The target is ribosomal-protein-alanine N-acetyltransferase from unclassified Syntrophobacteraceae.

Target sequence: MSSLRGPGALSVIPMTSADLPEVMAIELECHVEPWHEQFFLDELDKDHSRILVARDPNAGPELLGYICCWFVAGEVQVFNLAVPVAQRHRGIGRTLLLTALGEGYGRGARIALLEVRRGNAVAQALYSSLGFKPVGTRPNYYGTPAEPAVLMELEMTKSWKSRWLTSPQAVTDKEA

Starting minibinder: MSFEELEEQVRLLREEVAEYEGEDAELEEALRALDAAEDEEELRAAFRELVRAYNRARRERGRR

All structures and outcomes here are computed rather than measured, so each statement about binding is a prediction based on a modeled interface.

## Candidate 1

What does F47H/R56F do to the starting binder, the first parent? Predicted binding is about the same, so neither change is kept. H47 retains target V72 but loses A73. F56 gives up arginine's hydrogen bond to the backbone of target Y141 and rests against Y141 and Y142, where aromatic packing may compensate.

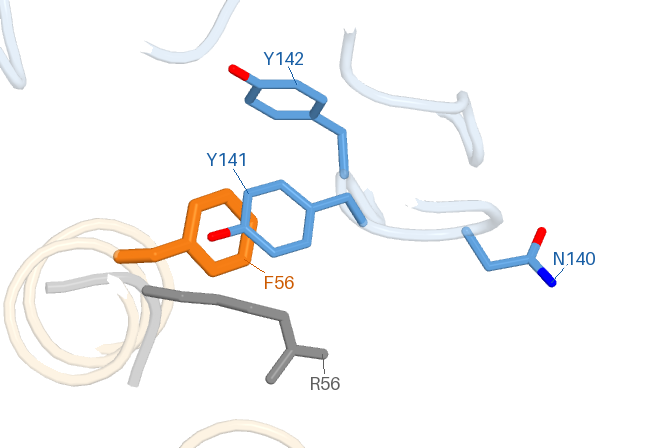
R56F near target Y141 and Y142, with the old side chain gray, the new one orange and target residues blue. Dashes in these pictures mark polar contacts in a single prediction; some don't hold up in repeat predictions, and the text doesn't count them.

## Candidate 2

How does E16L/L43M/R56E fare? It is predicted to destabilize the complex severely, and the parent stays. Binder E16 had formed a salt bridge with target K46, and R56 had held target Y141, while L43 had no lasting contact. The candidate cannot be placed reliably, leaving the cause open.

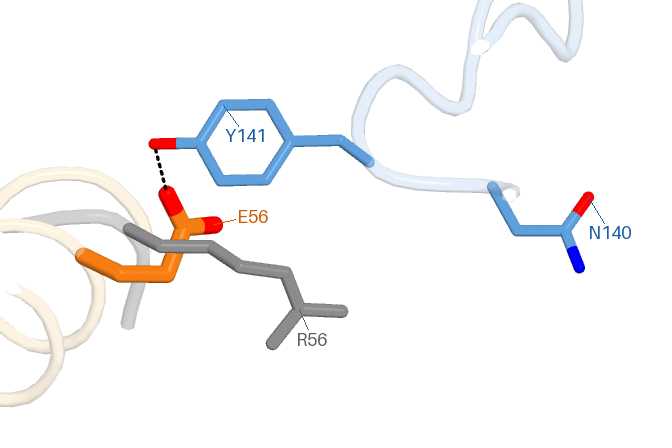
R56E beside target N140 and Y141.

## Candidate 3

What follows from E16D/R64E? The prediction hardly moves, and the parent stands. The shorter D16 only grazes target K46, suggesting that the original salt bridge is dispensable. Binder position 64 makes no stable contact with either charge.

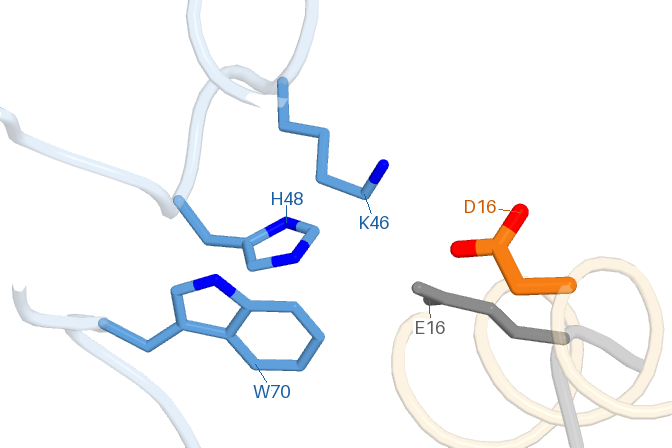
E16D with target K46, H48 and W70.

## Candidate 4

What happens with E16G/E49A/G62E? The result is a large predicted loss, and it is discarded. The changes remove the binder's acidic partners for target K46 and R138 and add a charge where G62 hydrogen-bonded through its backbone to target H36. Without a dependable pose, these effects cannot be separated.

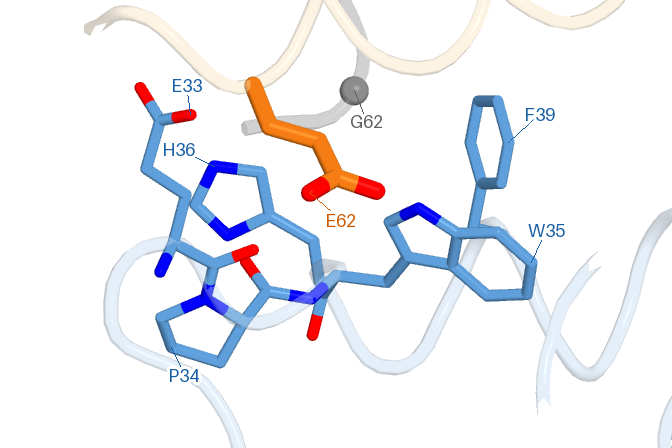
G62E laid onto the parent's pose, near target E33, W35 and H36.

## Candidate 5

How does R44A/R52Y/N55I compare with the parent? It is less likely to bind, by the model, and is dropped. A44 loses the hydrogen bond to the backbone of target A73. Y52 trades the salt bridge with target E115 for packing on R138 and L151 and a backbone hydrogen bond to Y141. I55 keeps target F79, but both it and binder V51 lose W70. The new contacts apparently do not repay the losses.

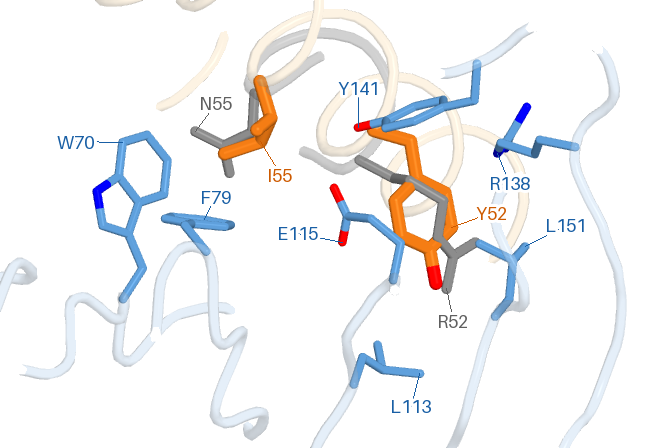
R52Y and N55I among target W70, F79, E115, R138 and L151.

## Candidate 6

What is the effect of R48K/R56K/R58Y? A steep predicted loss leaves the parent in place. Binder R48 had packed on target L113 and paired with E75, R56 had held target Y141, and R58 had paired with target E43. The new pose is uncertain. Lysine preserves charge but lacks arginine's flat, hydrogen-bonding end, which may matter, though the removal of R58's charge could also be responsible.

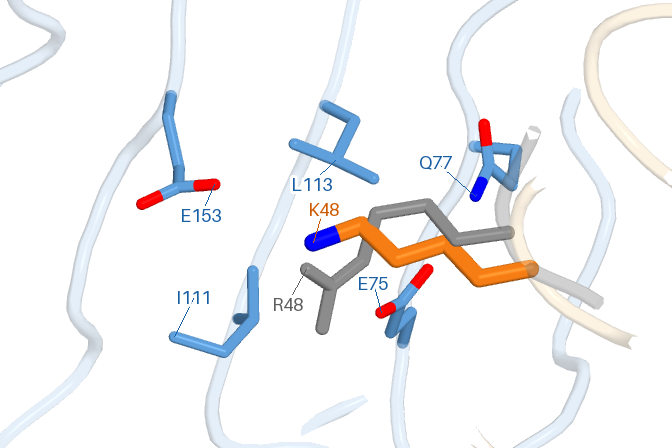
R48K near target E75, Q77 and L113.

## Candidate 7

Where does Y54H/R59Y/G62S leave the design? It is predicted to destabilize the complex and is set aside. The smaller H54 scarcely reaches target W70, which tyrosine had packed against. Y59 keeps target W35 but loses the hydrogen bond to F79's backbone, and S62 exchanges a backbone bond to target H36 for contact with F39. Thinner packing and fewer polar anchors may both contribute.

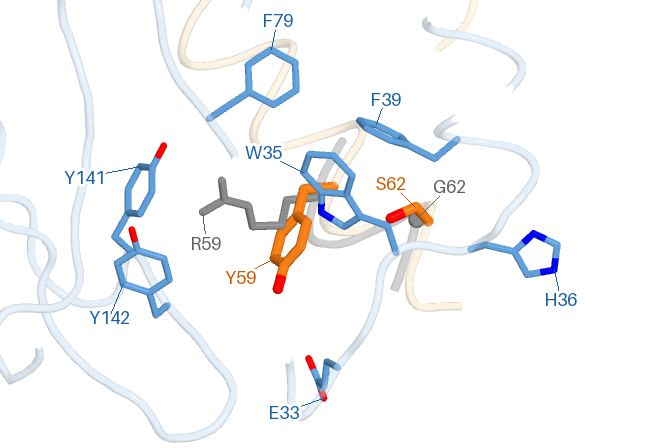
R59Y and G62S near target W35, H36, F39 and F79.

## Candidate 8

What comes of E26F/E49I/V51P? The model sees little difference, so the parent remains. Both of the binder's salt bridges to target R138 go, but F26 packs on R138, N140 and Y141, and binder E29 takes up the ionic pairing. I49 only brushes R138. P51 keeps target W70 and Q77 while losing V72, tolerated here despite proline's tendency to disrupt helices.

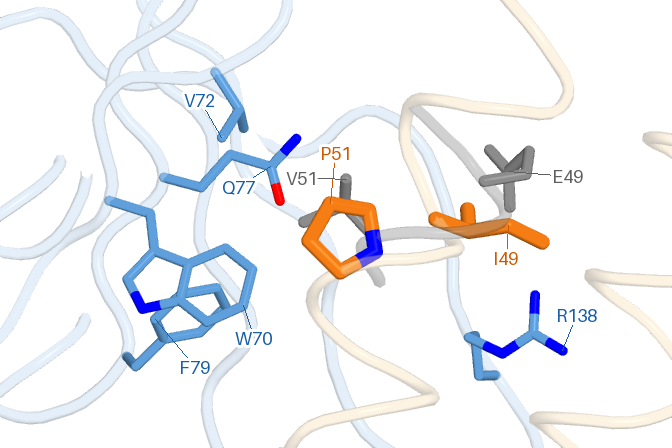
V51P and E49I with target W70, V72, Q77 and R138.

## Candidate 9

How does the binder respond to Q9R/R48F/R59Y? It is far less likely to bind, by the model, and the changes are dropped. Binder Q9 had contacted target V72 and A73, and R59 had contacted target W35 and F79. Phenylalanine cannot reproduce R48's salt bridge to target E75, a plausible cause, although no trustworthy pose emerges.

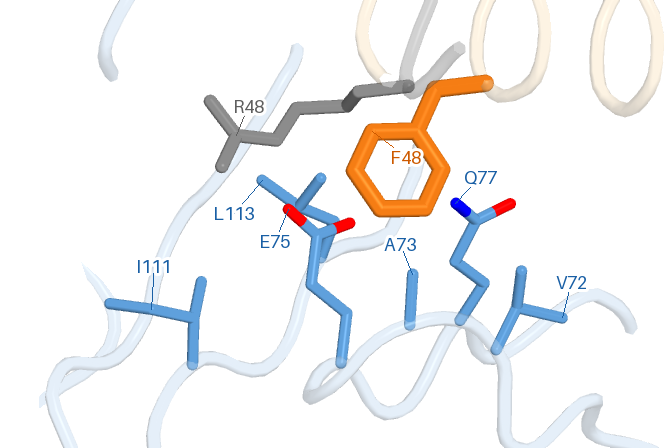
R48F near target E75, I111 and L113.

## Candidate 10

What does E16D/R52I/R64T produce? There is no clear predicted gain or loss, and the parent continues. D16 pairs with target K46 this time, and T64 stays out of contact. I52 packs on target E115, Y141 and L151, giving up a salt bridge to E115 but also the nearby like charge of R138. Those effects may offset each other.

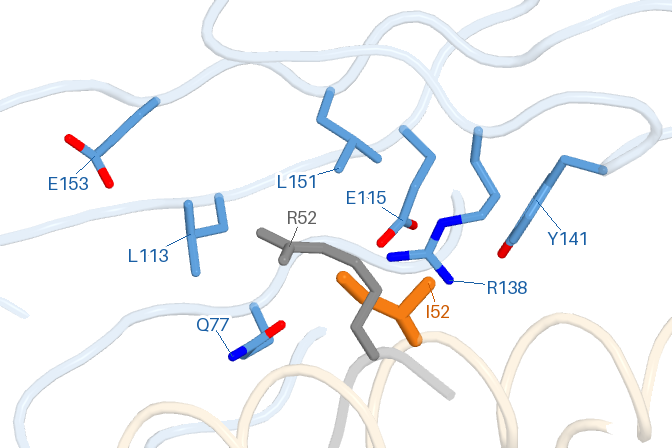
R52I among target E115, R138, Y141 and L151.

## Candidate 11

What about R48D/E49D/R52D? This set is predicted to destabilize the complex greatly and is not kept. Binder R48 and R52 had paired with target E75 and E115, so aspartates would face like charges. D49 also shortens a partner of target R138. Repulsion is a reasonable inference, but the model finds no convincing placement.

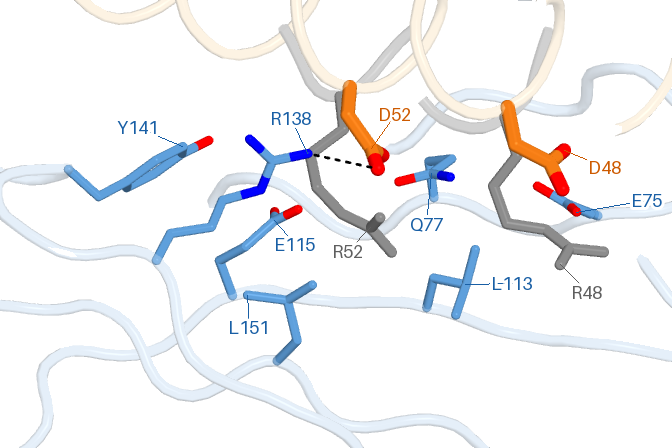
R52D and R48D near target E75, L113 and E115.

## Candidate 12

How does M1S/V51N turn out? It gives a predicted loss, so the parent stays. S1 lacks methionine's contact with target A73. N51 still meets target W70 and Q77 but loses V72. Proline also lost V72 without an overall penalty, so a polar amide beside W70, or the missing methionine, is a likelier explanation.

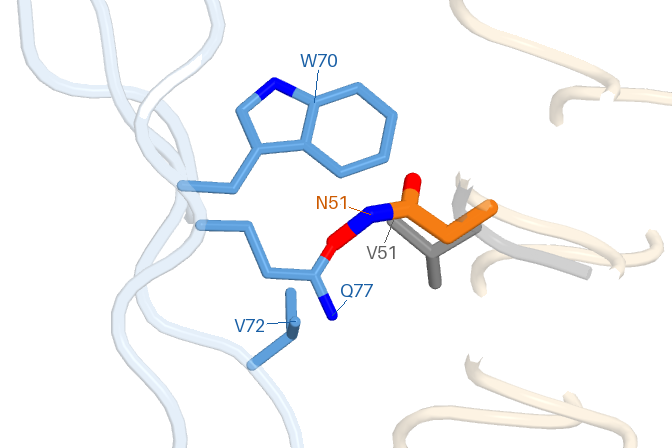
V51N with target W70, V72 and Q77.

## Candidate 13

What results from R48Y/R56F? The model makes this candidate less likely to bind, and it is discarded. Its pose is unresolved, but tyrosine cannot form R48's salt bridge to target E75. Since R56F was tolerated alongside F47H, suspicion falls mainly on position 48.

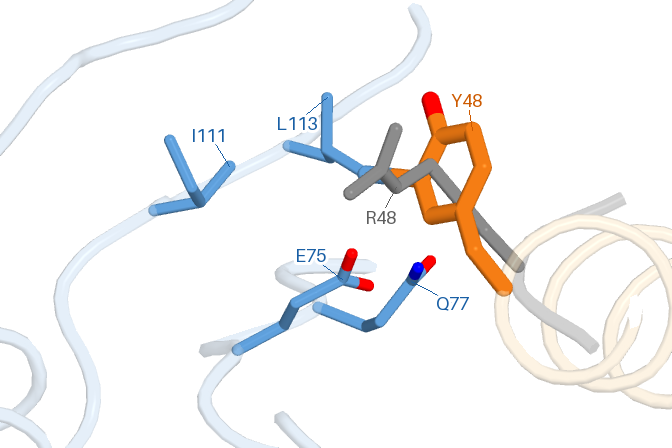
R48Y near target E75, Q77 and L113.

## Candidate 14

What does Q9F/R48W do? It is predicted to destabilize the complex, leaving the parent unchanged. F9 removes the amide that bonded to target A73's backbone, and W48 puts a bulky neutral ring where arginine met target E75. No reliable pose is available, but the result fits the other losses involving R48.

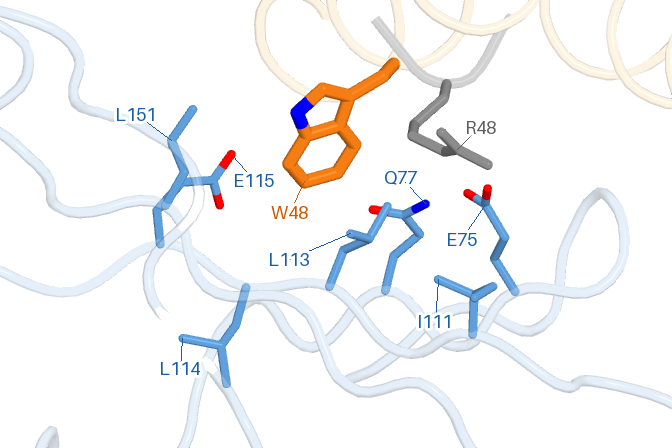
R48W near target E75, L113 and E115.

## Candidate 15

How does E5L/Q9G/G62L perform? It brings a large predicted gain and becomes the parent. L5 packs on target A73, where glutamate had no lasting contact and binder M1 now lets go. G9 barely reaches target V72 and A73, and L62 loses the backbone bond to H36 without gaining a steady partner. Elsewhere, binder L12 meets target H48, and binder R44 and R48 gain salt bridges to target E75 and E153. Removing glutamine's bulk may let the helices settle differently, but no change is tested alone.

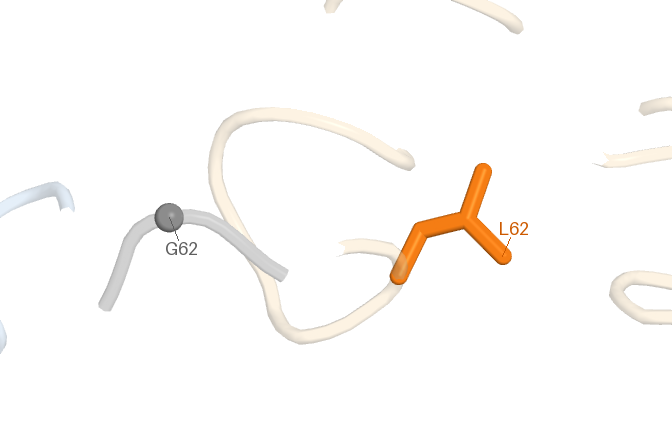
G62L with the old binder laid onto the new pose, and no target residue close enough to draw.

## Candidate 16

What happens when D24S/N55M is added? It is predicted to stabilize the complex considerably and takes over as the parent. Binder position 24, in a loop, has no stable target contact before or after. N55 had only grazed target F79 and Y141, whereas M55 packs against F39, W70 and F79. A long, flexible nonpolar side chain suits this aromatic cluster and probably explains the gain, though D24S could help indirectly.

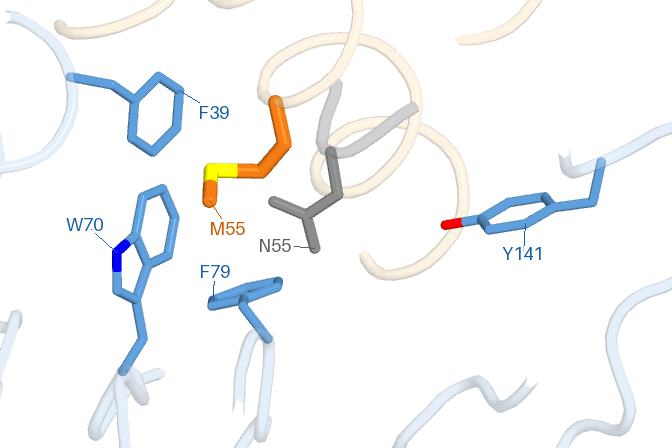
N55M among target F39, W70, F79 and Y141.

## Candidate 17

What is the outcome of R52Y/Y54L/R58P? A predicted loss means the parent is retained. Y52 packs broadly, including on target L113 and L151, but loses the E115 salt bridge. L54 keeps target W70 and adds F79. P58 touches target W35 and F39 but forfeits the salt bridge to E43. The pose shifts, and binder R44 loses its bonds to target A73 and E75. Lost polar anchors, or proline distorting the helix, may outweigh the added packing.

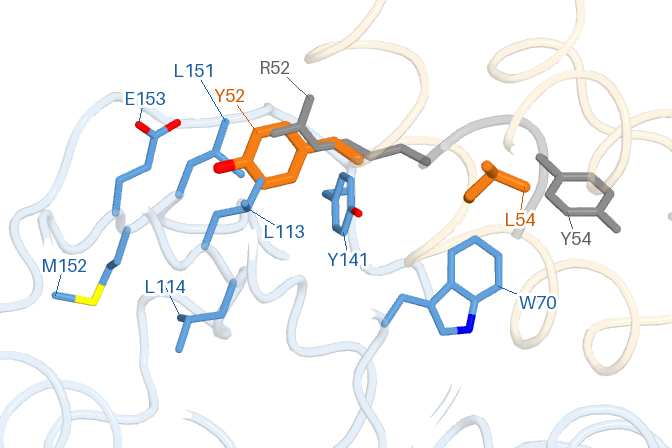
R52Y and Y54L near target W70, L113, Y141 and L151.

## Candidate 18

How does E41A/R59L fare? Predicted binding is essentially level, and the changes are not adopted. Binder position 41 stays clear of the target. L59 loses arginine's hydrogen bond to the backbone of target E33 but keeps W35 and F39, suggesting that nonpolar packing can suffice here.

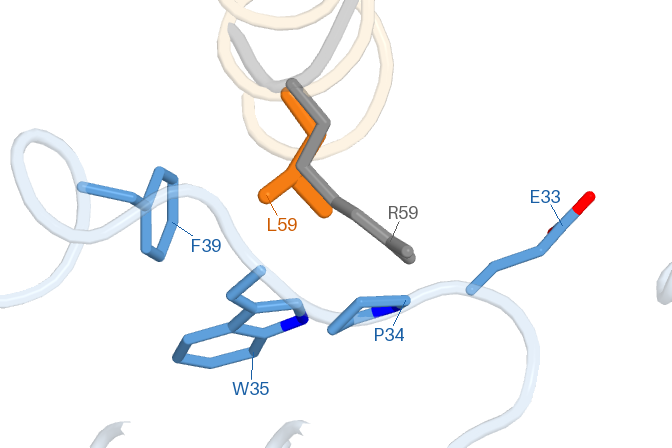
R59L near target E33, W35 and F39.

## Candidate 19

What follows from L5E/E16L? The complex is predicted to be about as stable, so the parent stays. E5 keeps target A73 but loses G74, and L16 gives up the salt bridge to target K46. Neither L5 nor E16 appears essential, which suggests that E5L was not the main source of candidate 15's gain.

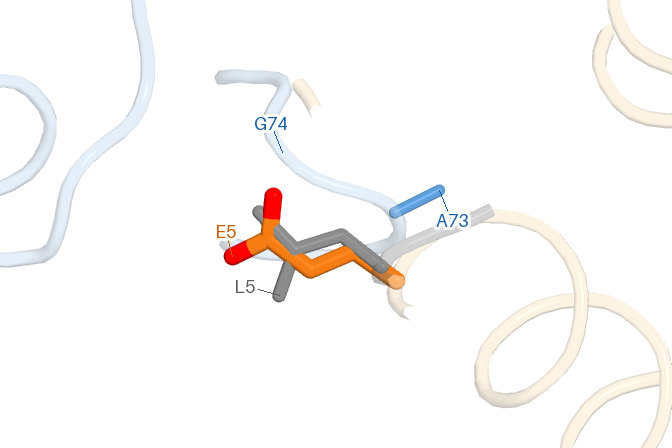
L5E beside target A73 and G74.

## What the predictions favor

The best design is candidate 16, carrying E5L/Q9G/D24S/N55M/G62L, a large predicted gain over the start.

Final sequence: MSFELLEEGVRLLREEVAEYEGESAELEEALRALDAAEDEEELRAAFRELVRAYMRARRERLRR

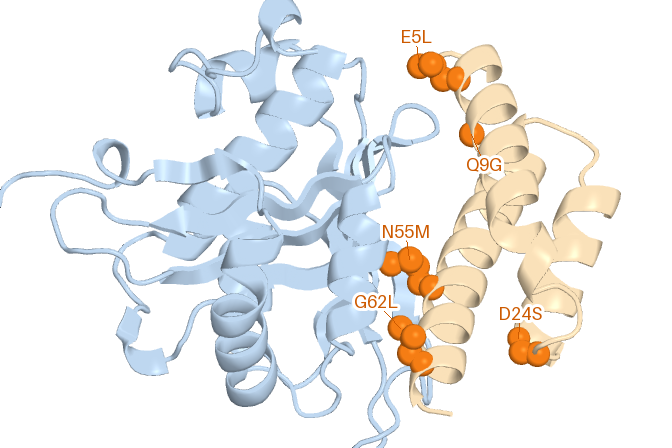
The final complex, with the target pale blue, the binder pale orange and side chains that differ from the start as orange spheres.

The predictions favor a binder whose third helix covers the target's aromatic surface. Methionine at binder position 55 reaches target F39, W70 and F79, flanked by V51 and Y54 on W70. Binder position 59 packs on target W35 and F39 as either arginine or leucine, and in the final model L62 adds target H36, Q38 and F39. G9 and L62 arrived together in a large predicted gain and are worth keeping, though their separate roles are unknown.

Beside this surface, the predictions favor positive charge facing the target's acids. Binder R48 pairs with target E75 and E153, and every candidate replacing it fares worse, even with lysine, though always alongside other changes. Binder R44, R52 and R58 add salt bridges to target E75, E115 and E43. Binder positions 5, 16, 26, 49 and 64 appear more forgiving.

The patterns to avoid, each inferred from combined changes, are acids at binder positions 48 and 52, aromatic rings at 48, tyrosine at 52, and polar substitutes at 51 and 54 beside target W70.